# Reshaping a nanobody against a bacterial response regulator

The target was a response regulator from the Terrabacteria group, possibly a single domain of the protein.

Target sequence: MKSGDFAGVPRGRSVALVSDDLMFASQLQAAMRRARGSFALVVGDAVPQVTTLFVDLNTDPARRLELVATLRTQRPFLEIIGFCHHADRELRRRALALGATRVVNNGALQRVALRLAGVQIGETS

Starting nanobody (VHH): DVQLQASGGGSVQAGGSLRLSCVASQNISPDFLAGWYRQVPGSQRERVALIFGNYTDYAGSVEGRFTISRDNAKNSIYLQMNNLKPEDSAVYYCRAFPPGGYWGQGTQVTVSS

In silico complex, binder last:
């Protein structure tokens, strides 16, 4: 029995990402594969049925904020995690107001993604 | 919540220009997210342009030809449409976010070849 499967790994966990950052996309895909979850990189506005969506607000924030607002209206229980630079306070505030579940700093993103994917995270630093 | 009213449509020949206006019914945040959308009968409404603070976004089909702008003192957003093509013919709508359930009446743009 893999430790991740019983150490709180959510069954049916599925993750999608809206970002042009292919390095982060590759990292998240690898984490989800390790957790035996699913991962999709979103093309355009077609977000698949997932339990968690990551939205990169560092680029195209007007379009991506509009996507957040639209998805929250359509999917009340979708977990939406925005990410941006810590200094972008208005962007963070707006994403939360439009329906993001939370907004994290770019520097914390990898740790947040691993915890959400249910990968064993025994050390925080 | 905020009601928006679009105006400024009309008929022009291909290559022409129009400027659409959208006025909010009440004061809104200077950093509100807003945009223009368009719809041809029988098709889904499509995003044309968005504005949030100093950030803008444009559909690929209009980039370089259309410009979204905002006048916070007048609670208004605008769409300057240059080098219009017959494919731009549609009813144009504006929306602020978070959205209400009603799109309002749009303004018709008709571009003849």
């Amino acid at each position: 029995m893999k430790s991740g499967d019983f150490a709180g790994v959510p069954r049916g966990r599925s993750v999608a990402l809206v970002s042009d950052d292919l390095m982060f996309a590759s990292q998240l895909q690898a984490a989800m594969r390790r957790a035996r979850g699913s991962f999709a990189l979103v093309v355009g506005d077609a977000v698949p049925q997932v339990t968690t969506l990551f939205v990169d607000l560092n680029t195209d924030p007007a379009r991506r904020l509009e996507l957040v607002a639209t998805l929250r209206t359509q999917r009340p229980f979708l977990e939406i995690i925005g990410f941006c630079h810590h200094a972008d306070r208005e962007l963070r505030r707006r994403a939360l107001a439009l329906g993001a579940t939370r907004v994290v700093n770019n520097g914390a993103l990898q740790r947040v993604a691993l915890r959400l994917a249910g990968v064993q995270i025994g050390e925080t630093s | 919540d905020v009601q928006l009213q679009a105006s400024g449509g009309g008929s022009v020949q291909a290559g022409g220009s129009l400027r659409l206006s959208c006025v909010a019914s009440q004061n809104i945040s200077p950093d509100f997210l807003a945009g223009w959308y368009r719809q041809v009968p029988g098709s889904q409404r499509e995003r044309v342009a968005l504005i949030f603070g100093n950030y803008t976004d444009y559909a690929g089909s209009v980039e370089g030809r259309f410009t979204i702008s905002r006048d916070n003192a007048k609670n208004s957003i605008y769409l300057q449409m240059n080098n219009l093509k017959p494919e731009d013919s549609a009813v144009y709508y504006c929306r602020a976010f978070p959205p209400g359930g009603y799109w309002g009446q749009g303004t018709q743009v008709t571009v003849s070849s």

Numbering runs sequentially along each chain, not by an antibody scheme. Every structure and outcome here was computed, and no binding was measured.

The starting design lay across two helical stretches of the target, P61 to T73 and E90 to L98. Binder residues L33 in CDR1 and L50 and F52 in CDR2 gathered around target A62, while F97 and P98 in CDR3 reached target A69 and L98, respectively. From the framework, Y37 hydrogen-bonded to target E66, and R47 formed salt bridges with target D45 and E66. Like charges met where binder D31, R47 and D57 approached target E90, R63 and D60, respectively.

Each variant was built on, and compared with, the best design up to that point, called the parent sequence.

## L50→K/F97→L

Binder L50 rested against target A62, R63 and E66, and F97 against target E66 and A69. Computed binding went down sharply with these swaps, and the variant had no reliable placement on the target. Lysine may have put a charge in a sheltered spot near target R63, though the paired swaps cannot be judged separately.

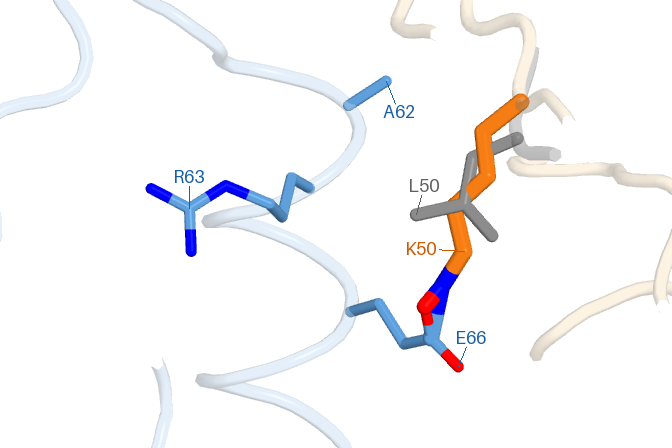
L50→K is shown near target A62, R63 and E66, with the old side chain in gray, the new one in orange and target residues in blue. Each close-up shows one of several predicted models, with close polar atoms joined by dashes; the text goes by what most predictions agree on, which may be fewer bonds.

## F52→V/D57→S

Binder F52 spanned target A62, L65, E90, L91 and R94, while D57 touched target R63 and lay close to the similarly charged D60. The pair was predicted to boost binding and was carried into the parent sequence.

V52 kept only target A62 and R94, and S57 hydrogen-bonded to target D60. Binder D31 gained a salt bridge with target R94, L33 traded target A62 for L98, and Y37 pressed closer to target E66. Serine plausibly turned a repulsion into an attraction, and the smaller valine may have let neighboring residues settle.

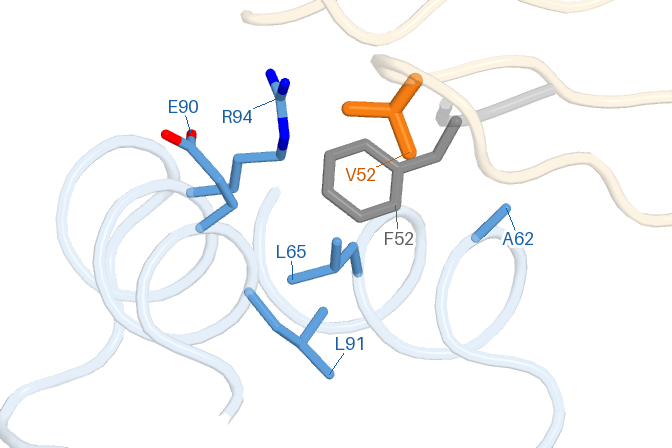
F52→V is shown with target A62, L65, E90, L91 and R94.

## L50→G/T56→L

Binder L50 still met target A62, R63 and E66, whereas T56 only grazed target A62. This variant ranked far worse, with no dependable docked structure. Glycine has no side chain, so it probably left a hollow where leucine had been, although L56 may also have contributed.

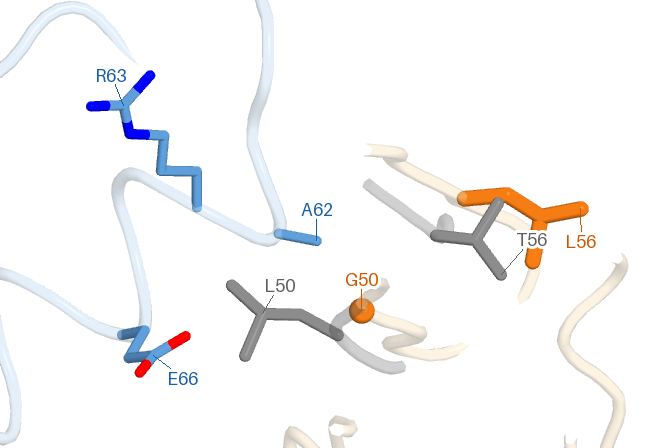
L50→G and T56→L are shown with target A62, R63 and E66.

## D31→E/G53→S/Y55→V

In the parent sequence, binder D31 formed salt bridges with target R93 and R94, G53 brushed target R94, and Y55 lay against target P61 and L91. The combination was computed to be strongly unfavorable, and its position on the target was uncertain. Glutamate kept the negative charge but lengthened its reach, serine added bulk, and valine removed a broad ring. Any of these could have spoiled the fit.

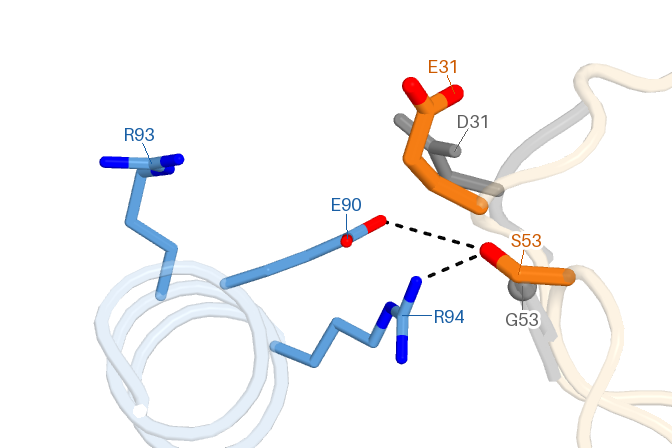
D31→E and G53→S are shown with target E90, R93 and R94.

## L50→Y/S57→R

These swaps replaced the binder's leucine over target A62, R63 and E66 and the serine that hydrogen-bonded to target D60. They were predicted to diminish binding greatly, leaving no trustworthy model of the complex. Tyrosine may have been too large for the site. Arginine might seem a natural partner for target D60, but it would also have brought positive charge near target R63.

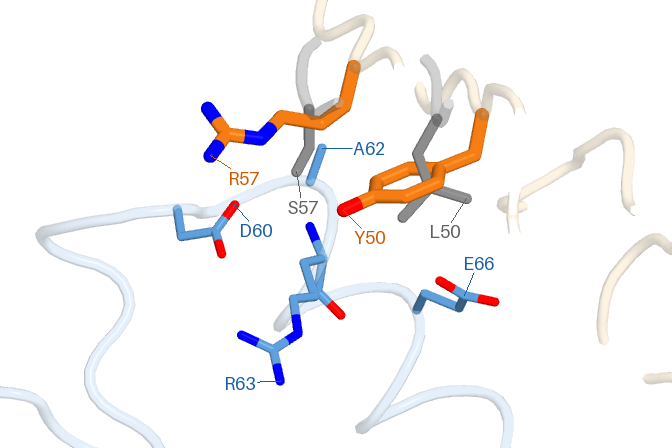
L50→Y and S57→R are shown with target D60, A62, R63 and E66.

## L50→P/G53→S/Y55→R

All these swaps fell in CDR2, where L50 covered target A62, R63 and E66, G53 skimmed target R94, and Y55 met target P61 and L91. Computed binding fell steeply, and no clear binding mode emerged. Proline could have distorted the binder's backbone, and arginine seemed a poor match for the nonpolar surface under Y55.

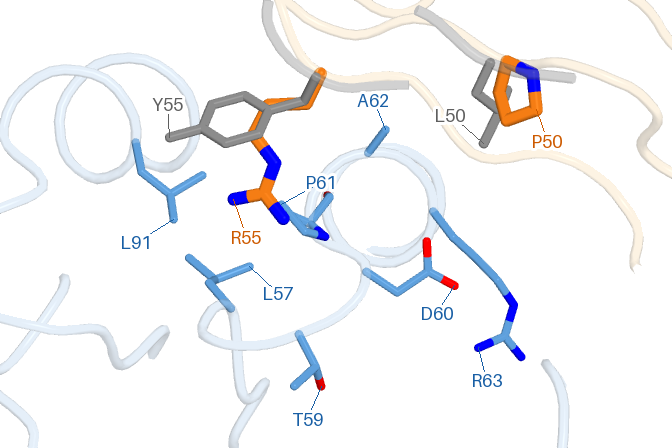
L50→P and Y55→R are shown with the variant laid onto the earlier design's pose, beside target L57, T59, D60, P61, A62, R63 and L91.

## D31→P/L33→Y/S57→K

Binder D31 paired with target R93 and R94, L33 nestled against target L65, E66 and L98, and S57 bonded to target D60. The variant ranked far below the parent sequence and could not be placed with confidence. Proline cannot form salt bridges, while tyrosine and lysine may have crowded sites that had held smaller side chains.

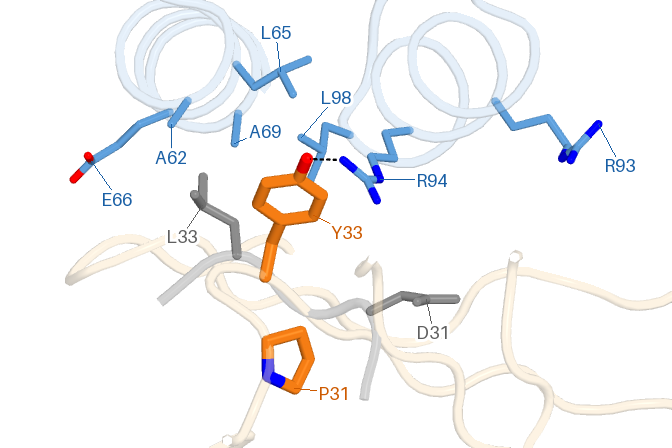
L33→Y and D31→P are shown with target A62, L65, E66, A69, R93, R94 and L98.

## L33→H/L50→I

The binder's two leucines flanked target E66, with L33 also touching target L65 and L98, and L50 touching target A62 and R63. Replacing both was computed to be unfavorable.

H33 lay against target R94 and L98, leaving L65 and E66, and I50 lost target R63. Binder Y55 gained target A62, but Y37 and R47 no longer fitted closely against target E66. The fit around that glutamate had apparently loosened. Isoleucine branches nearer the backbone than leucine, so even this conservative swap changed the shape offered to the target.

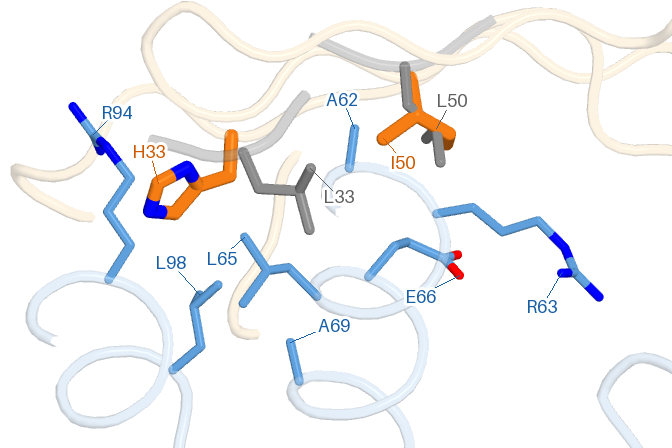
L50→I and L33→H are shown with target A62, R63, L65, E66, A69, R94 and L98.

## L33→D/L50→Q/F97→Y

Binder L33, L50 and F97 all touched target E66, and between them covered target A62, R63, L65, A69 and L98. Computed binding went down by a wide margin, and the docking was unreliable. Each swap made this nonpolar group more polar, and aspartate probably also faced repulsion from target E66.

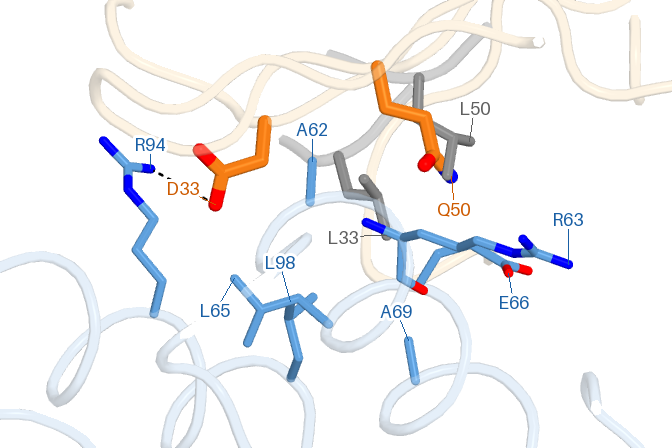
L50→Q and L33→D are shown with target A62, R63, L65, E66, A69, R94 and L98.

## L33→M/S57→N

Binder L33 linked target L65 and E66 to L98 on the other helix, and S57 hydrogen-bonded to target D60. These swaps were predicted to diminish binding.

M33 kept target L65 and E66 but lost L98. N57 preserved the hydrogen bond and added contact with target R63. The lost link between the helices may have mattered, though the contacts alone did not settle the cause.

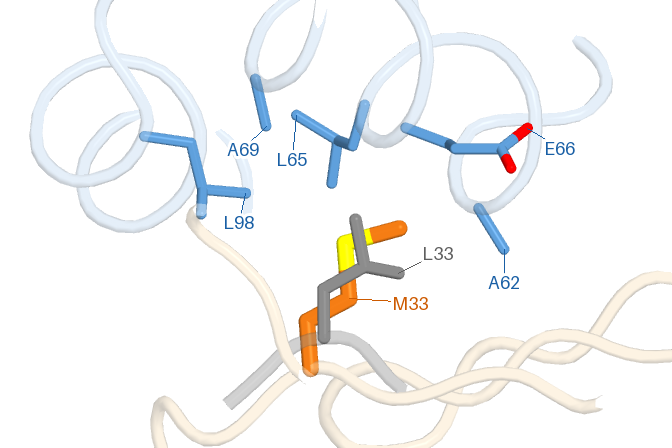
L33→M is shown with target A62, L65, E66, A69 and L98.

## L50→S/G53→F/F97→H

Before these swaps, binder L50 sat on target A62, R63 and E66, G53 was just within reach of target R94, and F97 leaned on target E66 and A69. The variant ranked much worse.

There were new contacts nonetheless. S50 kept target A62 and hydrogen-bonded to E66, F53 met target E90 and R94, and H97 shifted to target L98. Binder R95 and the G100 backbone bonded to target T70 and T73, respectively. However, binder R47 lost its salt bridge with target E66. The additions apparently could not make up for that loss and for the reduced nonpolar cover around the glutamate.

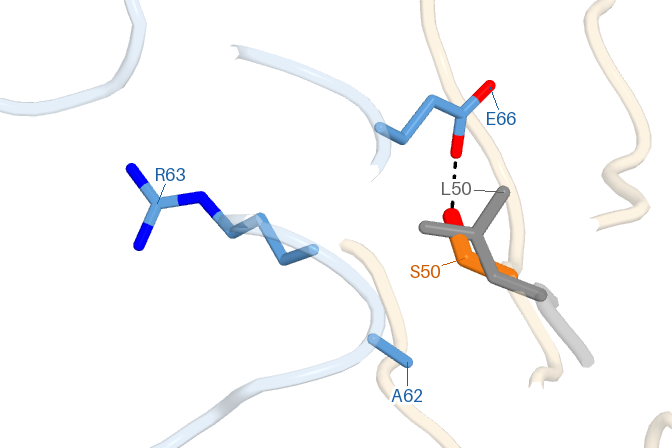
L50→S is shown with target A62, R63 and E66.

## P30→D/G101→D

Neither P30 in the binder's CDR1 nor G101 in its CDR3 had any lasting contact with the target. Computed binding went up, and both swaps joined the parent sequence.

D30 made a backbone hydrogen bond with target R94, and D101 touched target T73. Binder R95 gained a salt bridge with target E66 and a hydrogen bond to T70. Binder F97 also reached target T70, while Y37 eased away from target E66. Extra negative charge plausibly suited the target's R93/R94 patch, but the gain could equally have come from CDR3 settling differently.

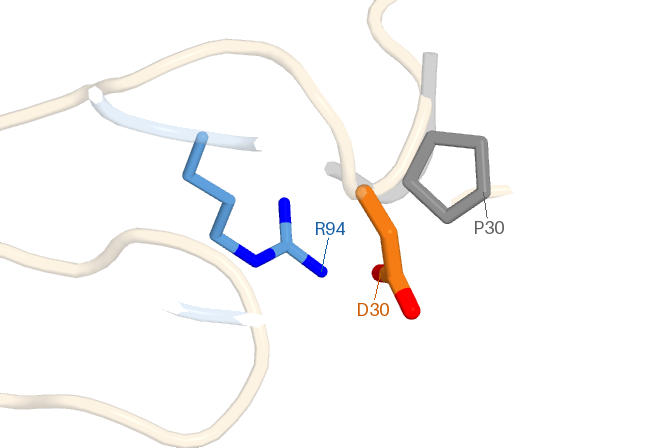
P30→D is shown with target R94.

## L50→G/Y55→A/F97→Y

Binder L50 remained on target A62, R63 and E66. By now Y55 covered target P61, A62, L91 and R94, and F97 met target E66, A69 and T70. The swaps were computed to be highly unfavorable, with no convincing arrangement of the two proteins. Shrinking both CDR2 side chains probably removed much of the contact surface, so little could be concluded about Y97.

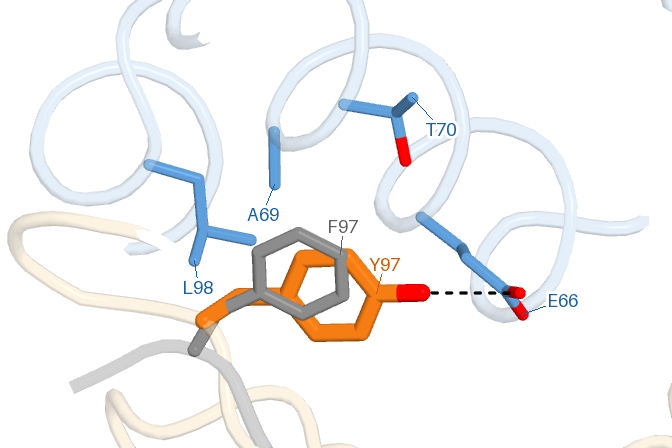
F97→Y is shown with target E66, A69, T70 and L98.

## F97→L/P98→Y/P99→G

In the binder's CDR3, F97 touched target E66, A69 and T70, while neither proline was in steady contact. This variant ranked better and became the parent sequence.

L97 kept only target A69, Y98 reached target A97, and G99 lightly brushed target T73. Binder D30 also gained a salt bridge with target R94. Removing the prolines may have freed the loop to lay tyrosine against the target. F97→L had also appeared in the first variant, so lysine at binder position 50 now looked the likelier cause of that drop, although the surrounding sequence differed.

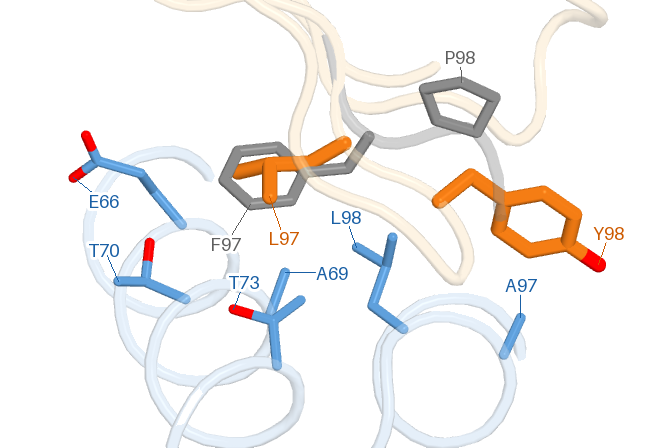
F97→L and P98→Y are shown with target E66, A69, T70, T73, A97 and L98.

## D31→G/V52→M/R95→Y

Binder D31 held salt bridges with target R93 and R94, V52 touched target A62 and R94, and R95 engaged target E66 and T70. The swaps were predicted to diminish binding severely, and the modelled placement was doubtful. Removing charged partners for both helices was a likely cause, and the longer methionine may have added crowding.

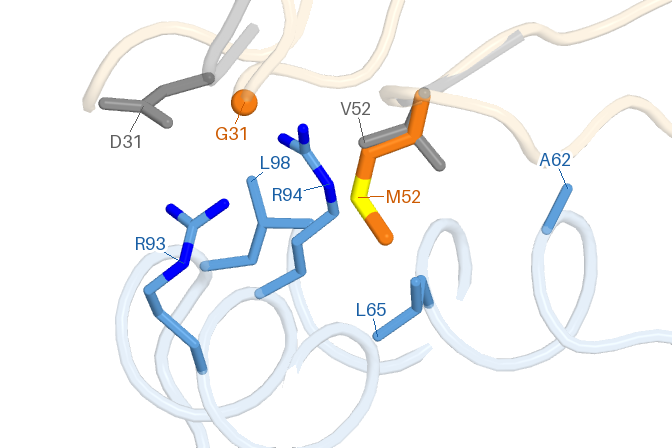
V52→M and D31→G are shown with the variant laid onto the earlier design's pose, beside target A62, L65, R93, R94 and L98.

## G53→A/G100→P

Both binder glycines made only glancing contact, G53 with target R94 and G100 with target T73. Computed binding went down.

A53 pressed against target R94, P100 had no steady contact, and binder V52 gained target L65. Meanwhile target R94 lost its salt bridge with binder D30 and its contact with binder Y55. The added methyl group may have nudged the arginine away from these partners, or proline may have constrained CDR3.

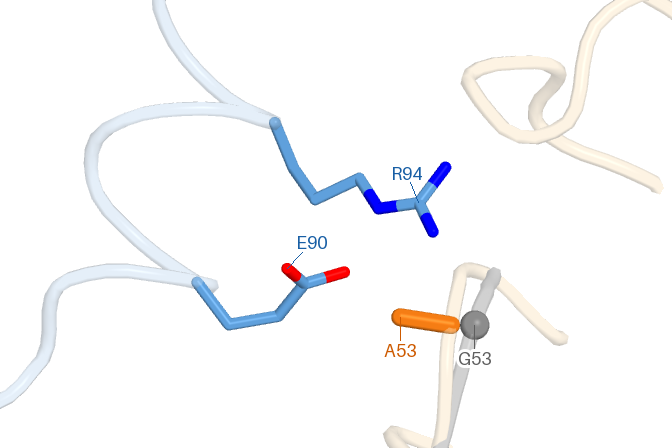
G53→A is shown with target E90 and R94.

## The best design: P30→D/F52→V/D57→S/F97→L/P98→Y/P99→G/G101→D

The best design overall came from the F97→L/P98→Y/P99→G variant and retained the two earlier favorable pairs. It ranked far better than the start, and its interface was predicted with confidence.

Final sequence: DVQLQASGGGSVQAGGSLRLSCVASQNISDDFLAGWYRQVPGSQRERVALIVGNYTSYAGSVEGRFTISRDNAKNSIYLQMNNLKPEDSAVYYCRALYGGDYWGQGTQVTVSS

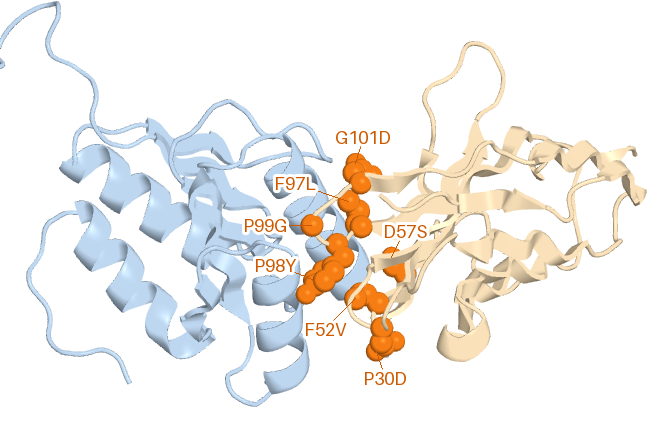
The whole final complex is shown with the target in pale blue, the binder in pale orange and the side chains that differ from the start as orange spheres.

## What this target wants from a binder

Because swaps always came in groups, these preferences are inferences. The predictions favored a nonpolar center, with binder L50 over target A62, R63 and E66, and binder L33 linking target L65 to L98. Beside them, compact V52 met target A62 and R94, and aromatic Y55 covered target P61 and L91. In CDR3, L97 and Y98 supplied nonpolar surface for target A69 and A97.

Around that center, the predictions favored complementary charges and hydrogen bonds. Binder D30 and D31 faced the target's R93/R94 patch. Binder R47, R95 and Y37 converged on target E66, with R47 also reaching target D45 and R95 reaching target T70. Small, neutral S57 suited target D60.

The predictions argued against replacing binder L33, L50, Y55 or D31, adding a side chain at G53, or putting a charged or larger residue at position 57. Every variant that did so ranked worse, whereas the extension of the interface came from reworking loop positions at its rim.